# Mutating a helical minibinder against ribosomal protein bS6

A tryptophan lies on the β-sheet of the small ribosomal subunit protein bS6 from Chloroflexota, amid a mix of aromatic and charged side chains. A 79-residue helical minibinder was modelled against this face. All structures and outcomes here were computed, and none was confirmed by experiment.

Target: MRNYELAFIADPELEEEALEELETKVKGWIESAGGTPGKFDRWGKRRLAYPIKKKSDGYYVFVNVEMPPQAGALIERNLRLSEQILRFMITLQEST

Starting binder: MSAETKAVLAVEEYAKEKGIKLSKIEVKMIVLGGEPLLDAFREMLKAKEEGDEKKFKKYAKEFEKEADFLIKFFILVMQ

Binder helix 2 lay across the sheet, passing that tryptophan, W43, while helix 4 followed target R46 to Y50 from strand into loop. Each trial mutated the best design so far and was compared with it.

## Trial 1: V8L/M78L

Binder V8, in helix 1, grazed target M89 and T91, and M78, in helix 4, rested on target R46 and Y60. With both as leucine, the binder ended up with far worse predicted binding. No reliable pose emerged to show which leucine fitted badly.

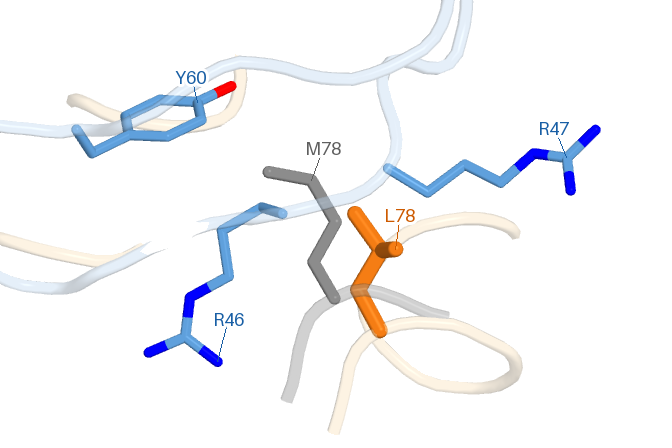
M78L beside target R46, R47 and Y60, with the old side chain gray, the new one orange and target residues blue. Here and below, any dashes link polar atoms that lie close in one sampled model; the text follows the consensus of the predictions, so the two can differ.

## Trial 2: E4R/L70Y/F73R

Binder E4, in helix 1, brushed target M89 to T91. In helix 4, L70 met target Y50, and F73 covered target R47 to A49. The mutations sharply weakened predicted binding, leaving the pose uncertain. Replacing a ring with a positive charge beside target R47 may have contributed.

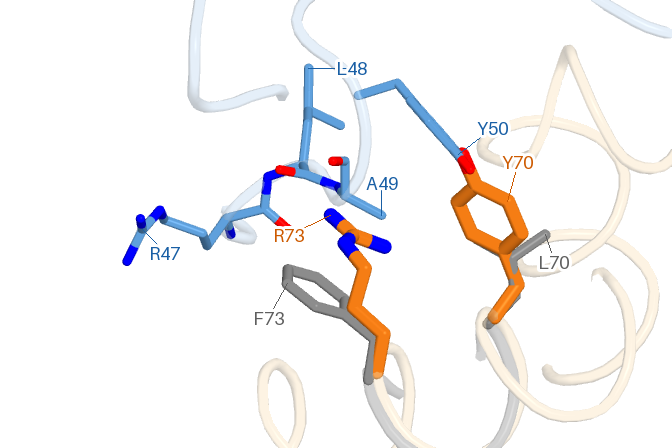
F73R and L70Y, overlaid on the earlier pose, with target R47 to Y50.

## Trial 3: E4P/E35Q/F73S

Binder E35, in helix 3, leaned on target R87, while E4 and F73 sat as before. The predicted affinity fell far short of the best design so far, with no dependable pose. Serine could hardly cover the loop as a ring did, though proline might also have disturbed helix 1.

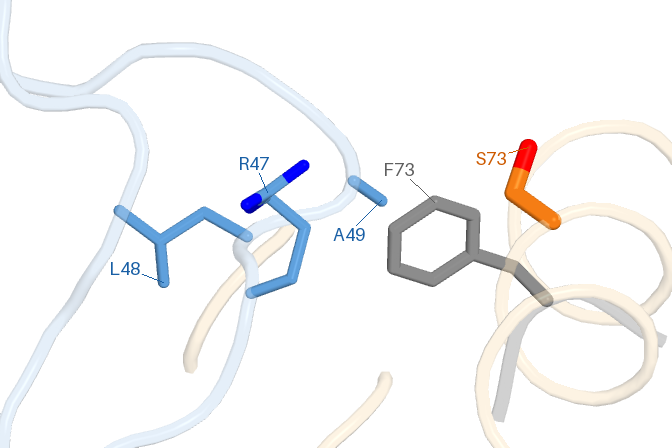
F73S with target R47, L48 and A49.

## Trial 4: L32I/E66Q

Binder L32, in helix 2, nestled among target A7, F8, I9, Y60 and R87 to M89, with a backbone hydrogen bond to R87. E66, in helix 4, hydrogen-bonded to target Y50. Here the binder was predicted to bind better, and both mutations were kept. Both new residues retained the old contacts, which left the gain unexplained.

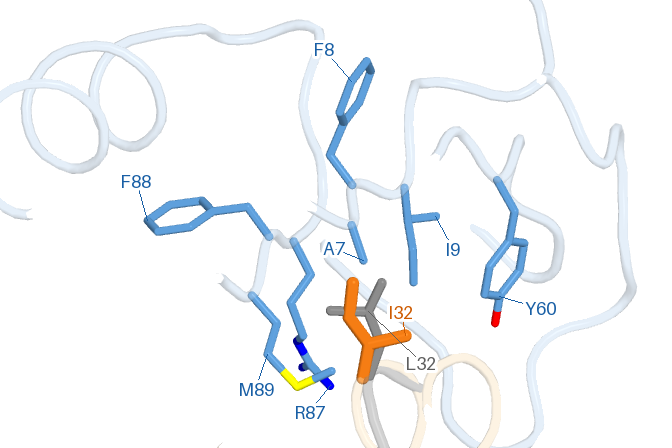
L32I among target A7, F8, I9, Y60 and R87 to M89.

## Trial 5: T5S/I25V

Binder T5, in helix 1, hydrogen-bonded to the backbone of target L92, and I25, in helix 2, lay against target W43 and F62. The pair weakened predicted binding. The contacts survived, but each side chain was a carbon smaller and perhaps fitted less snugly.

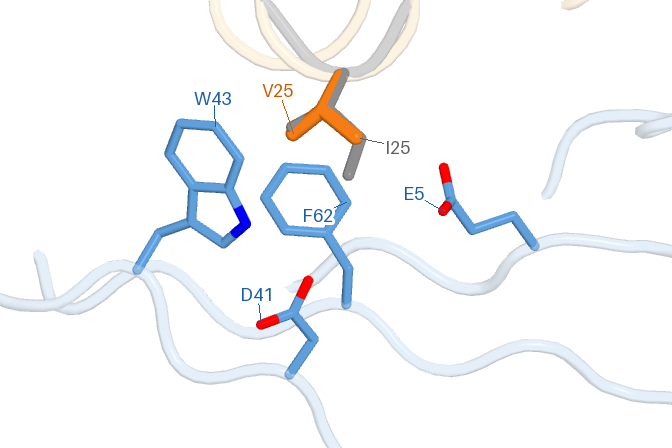
I25V with target E5, D41, W43 and F62.

## Trial 6: V31M/G33F

In binder helix 2, V31 touched target M89, and G33 skimmed target Y50, Y60 and R87. The computed affinity trailed the best design so far by a wide margin. No trustworthy pose was found, and the glycine's position may have lacked room for a ring.

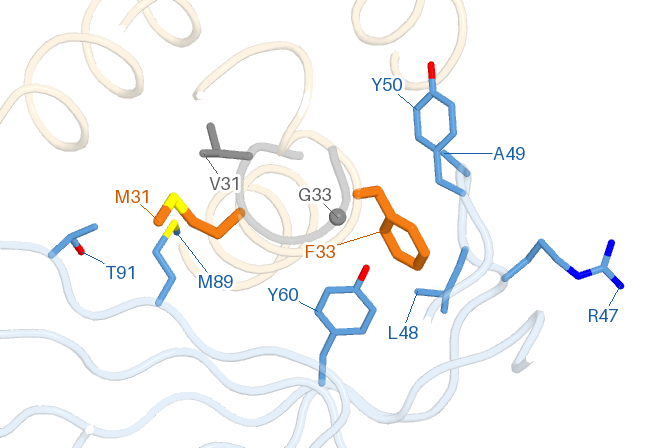
G33F and V31M, overlaid on the earlier pose, with target R47 to Y50, Y60, M89 and T91.

## Trial 7: L70P/F73L

Binder L70 and F73 together lined the target's R47 to Y50 stretch. After mutation, predicted binding was much worse and the pose unresolved. Proline could have kinked helix 4, and leucine offered no flat aromatic face.

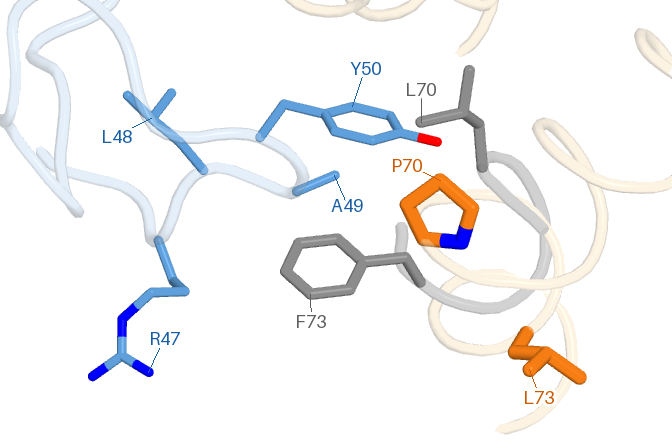
F73L and L70P, overlaid on the earlier pose, with target R47 to Y50.

## Trial 8: E4A/M78Q

Binder E4 now touched target M89. M78 rested on target R46 and Y60, its backbone hydrogen-bonded to R46. The mutations had essentially no effect on predicted binding and were not kept. A4 still met M89, while Q78 held the R46 bond and added others to target Y60 and the R47 backbone, perhaps offsetting lost packing.

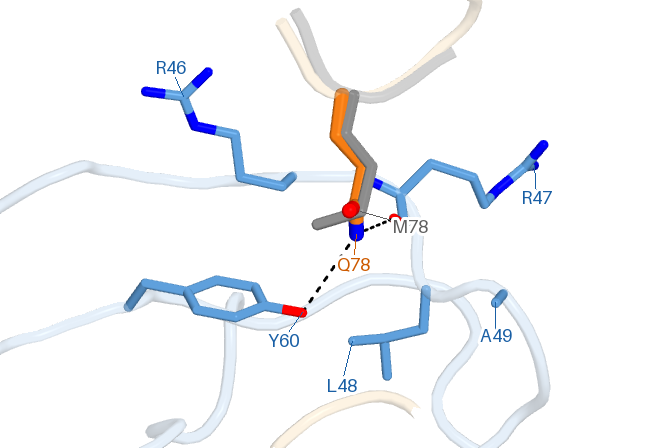
M78Q with target R46 to A49 and Y60.

## Trial 9: I25R/P36G

Binder I25 sat on target W43 and F62, and P36, in helix 3, on target Y50. The predicted affinity exceeded that of the best design so far, and both mutations were carried forward.

R25 kept the aromatic contacts and formed salt bridges with target E5 and D41. G36 made no lasting contact, and binder K28 stopped packing against E5. Arginine seemed the likelier cause, since its long stem can lie on rings while its tip reaches acids.

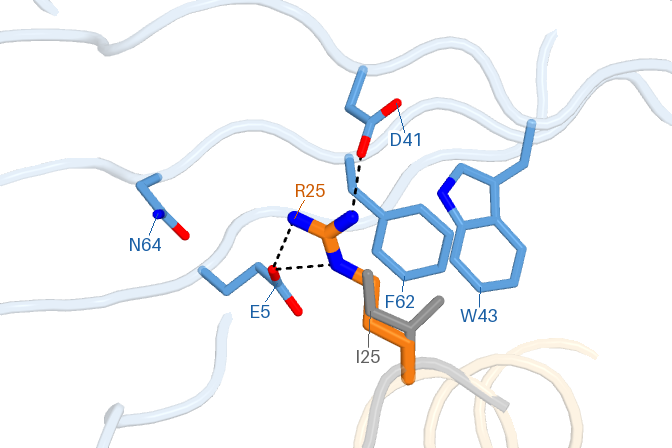
I25R with target E5, D41, W43, F62 and N64.

## Trial 10: R25Q/M78Q

Binder R25 bridged target E5 and D41, and M78 lay on target R46 and Y60. This variant was modelled as binding far worse. Q25 kept the ring contacts and hydrogen-bonded to E5, but lost both salt bridges, and binder E35 let go of target R87. Q78 bonded to target R46 and R47 as in trial 8, so suspicion fell on position 25.

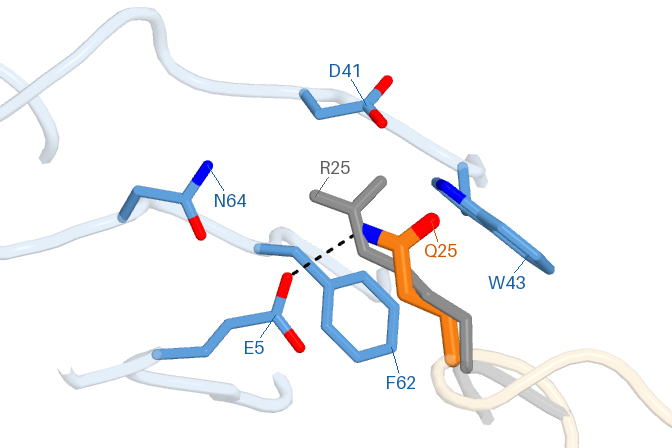
R25Q with target E5, D41, W43, F62 and N64.

## Trial 11: R25N/G33N

Binder R25 spanned the target's acids and rings, while G33 hardly reached the target. The two asparagines greatly weakened predicted binding. N25 touched only target W43 and F62. N33 gained packing on target L48 and hydrogen bonds to target A49, Y50 and R87, but these apparently could not make up for lost salt bridges or possible crowding.

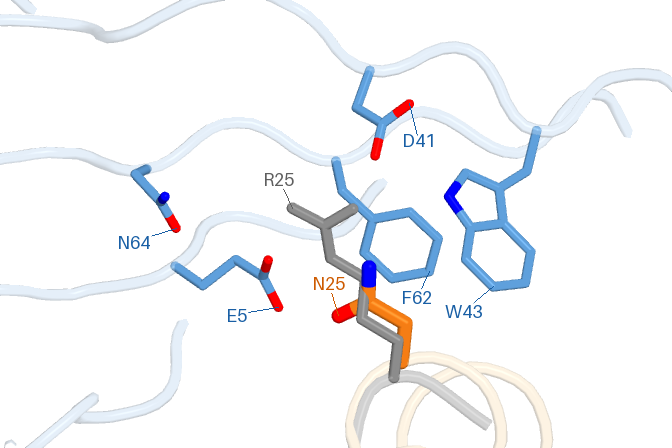
R25N with target E5, D41, W43, F62 and N64.

## Trial 12: E4M/E35Q/F73D

Binder E4 touched target M89, E35 formed a salt bridge with target R87, and F73 covered target R47 to A49. The expected affinity lay far below the best design so far. M4 still met M89, but Q35 lost the bridge, D73 reached only A49, and binder M78 loosened from target R46 and Y60. These losses probably added up.

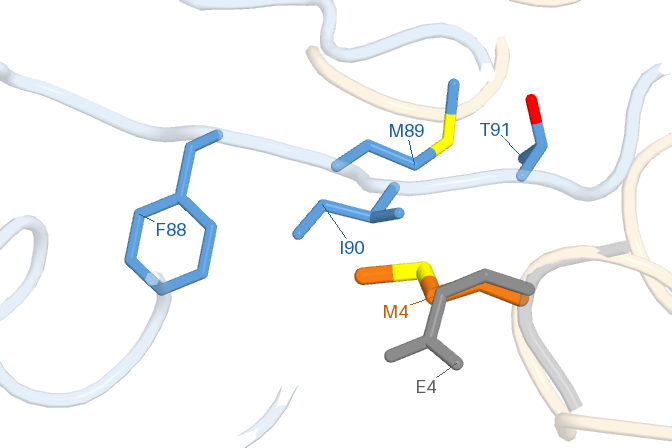
E4M with target F88 to T91.

## Trial 13: K24R/V77I

Binder K24, in helix 2, had no persistent target contact, and V77, in helix 4, touched target R47. The binder was predicted to bind about as well as before, and neither mutation was kept. R24 stayed clear and I77 met the same arginine, as might be expected of conservative swaps.

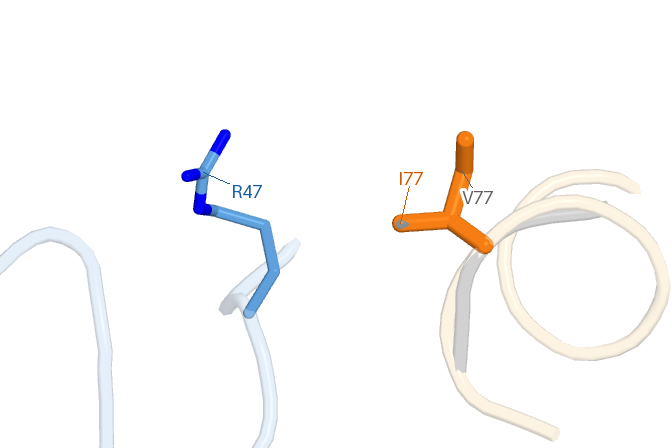
V77I beside target R47.

## Trial 14: V8F/E35Q

Binder V8 lay at the edge of target M89 and T91, and E35 paired with target R87. The mutations cut predicted binding steeply. F8 only grazed T91, Q35 lost the salt bridge, and binder I32 parted from target Y60. Either the added bulk or the missing charge could have been responsible.

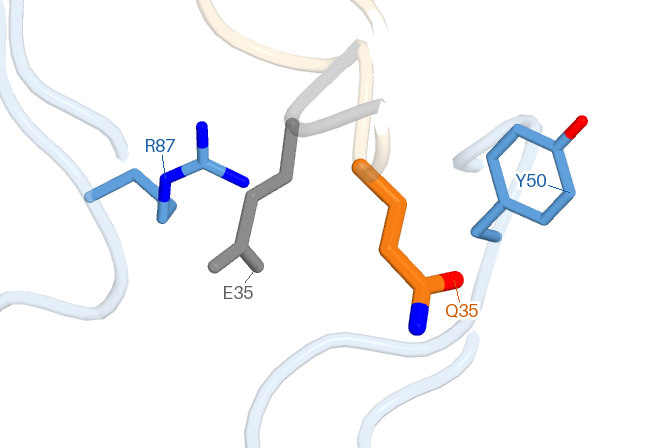
E35Q with target Y50 and R87.

## Trial 15: I32L/G36P/M78Q

Binder I32 filled the hydrophobic patch around target A7 and I9, G36 had no stable partner, and M78 lay on target R46 and Y60. The predicted affinity surpassed the best design so far, and all three mutations were kept.

L32 made the same contacts, P36 regained target Y50, and Q78 hydrogen-bonded to target R46 and the R47 backbone. Binder K28 and F69 also picked up target F62 and A49, respectively. Restored packing on Y50 plausibly helped, though no mutation was isolated.

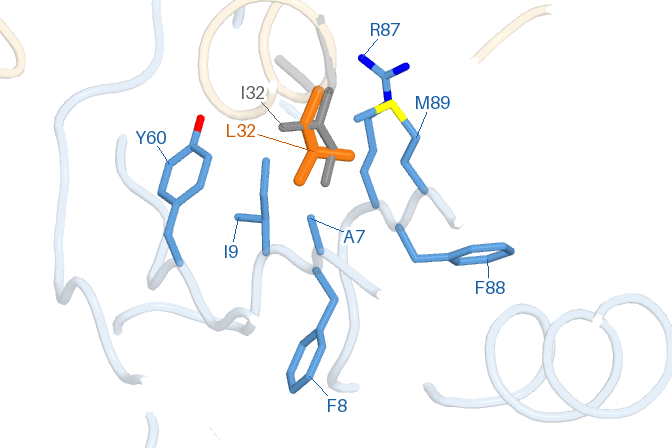
I32L among target A7, F8, I9, Y60 and R87 to M89.

## Trial 16: R25V/E26R/M29W

In binder helix 2, R25, E26 and M29 all touched target W43, with R25 holding its salt bridges and M29 also meeting target R46, Y60 and F62. Predicted binding ended up far worse, without a credible pose. Valine could not pair with the acids, and tryptophan may have overfilled the methionine's space.

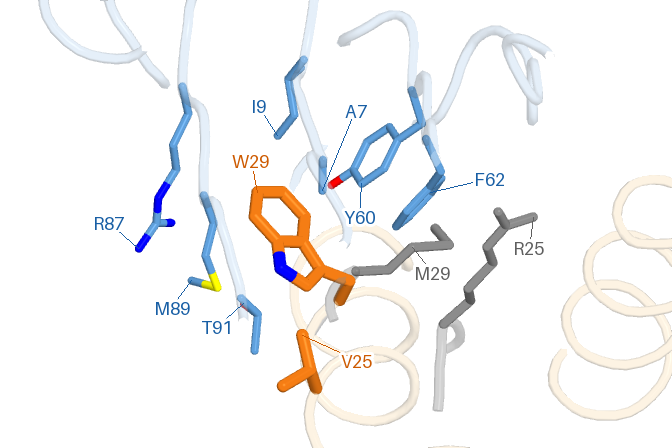
M29W and R25V with target A7, I9, Y60, F62, R87, M89 and T91.

## Trial 17: V31L/F73Y

Binder V31 touched target M89, and F73 covered target R47 to A49. The mutations left predicted binding about unchanged and were not kept. L31 still met M89, while Y73 preserved the ring's contacts and hydrogen-bonded to the L48 backbone. Binder K28 gained packing on target T91, but V8 and E26 lost target M89 and W43, possibly cancelling any benefit.

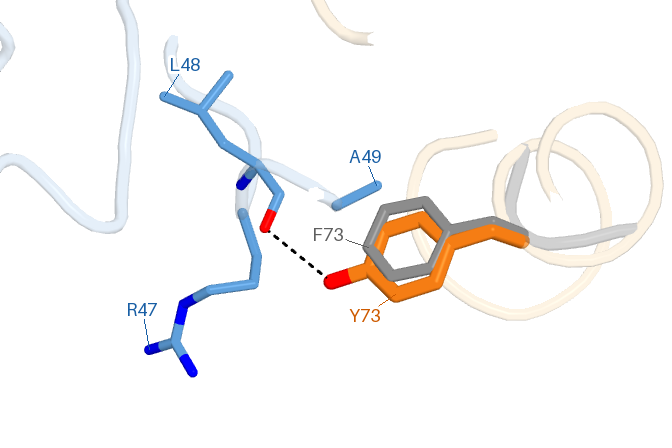
F73Y with target R47, L48 and A49.

## What the target wants

The best design overall came from trial 15 and differed from the start by I25R/E66Q/M78Q. Its interface was modelled with confidence, and its predicted binding was far better than the start's.

Final binder: MSAETKAVLAVEEYAKEKGIKLSKREVKMIVLGGEPLLDAFREMLKAKEEGDEKKFKKYAKEFEKQADFLIKFFILVQQ

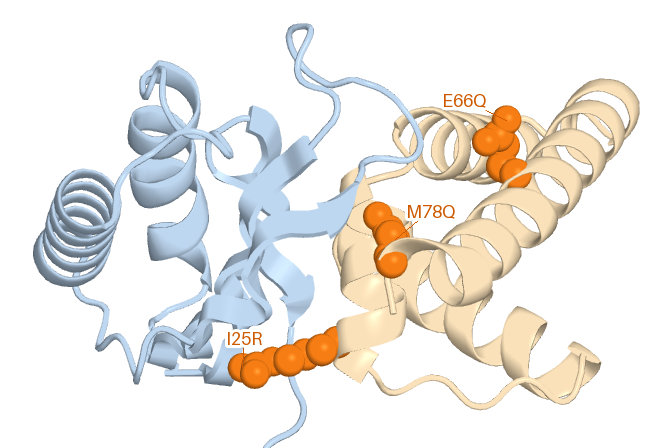
The final complex, with the target pale blue, the binder pale orange and side chains differing from the start as orange spheres.

On the sheet, the predictions favored arginine at binder position 25, lying across target W43 and F62 and pairing with E5 and D41. Binder K28 also paired with E5, M29 sat among the aromatic rings, and leucine or isoleucine at 32 filled the patch around target A7, I9 and M89. Binder T5 held the backbone of target L92.

Along the target's R46 to Y50 stretch, they favored phenylalanine or tyrosine at binder position 73, with P36, F69 and L70 against target Y50. Glutamines at binder positions 66 and 78 supplied hydrogen bonds, though neither was shown to help alone.

The predictions argued against replacing binder R25, removing the ring at 73, neutralizing E35 beside target R87, enlarging V8 or G33, and putting proline at 4 or 70. Each of these came with other mutations, so the warnings are inferences rather than isolated effects.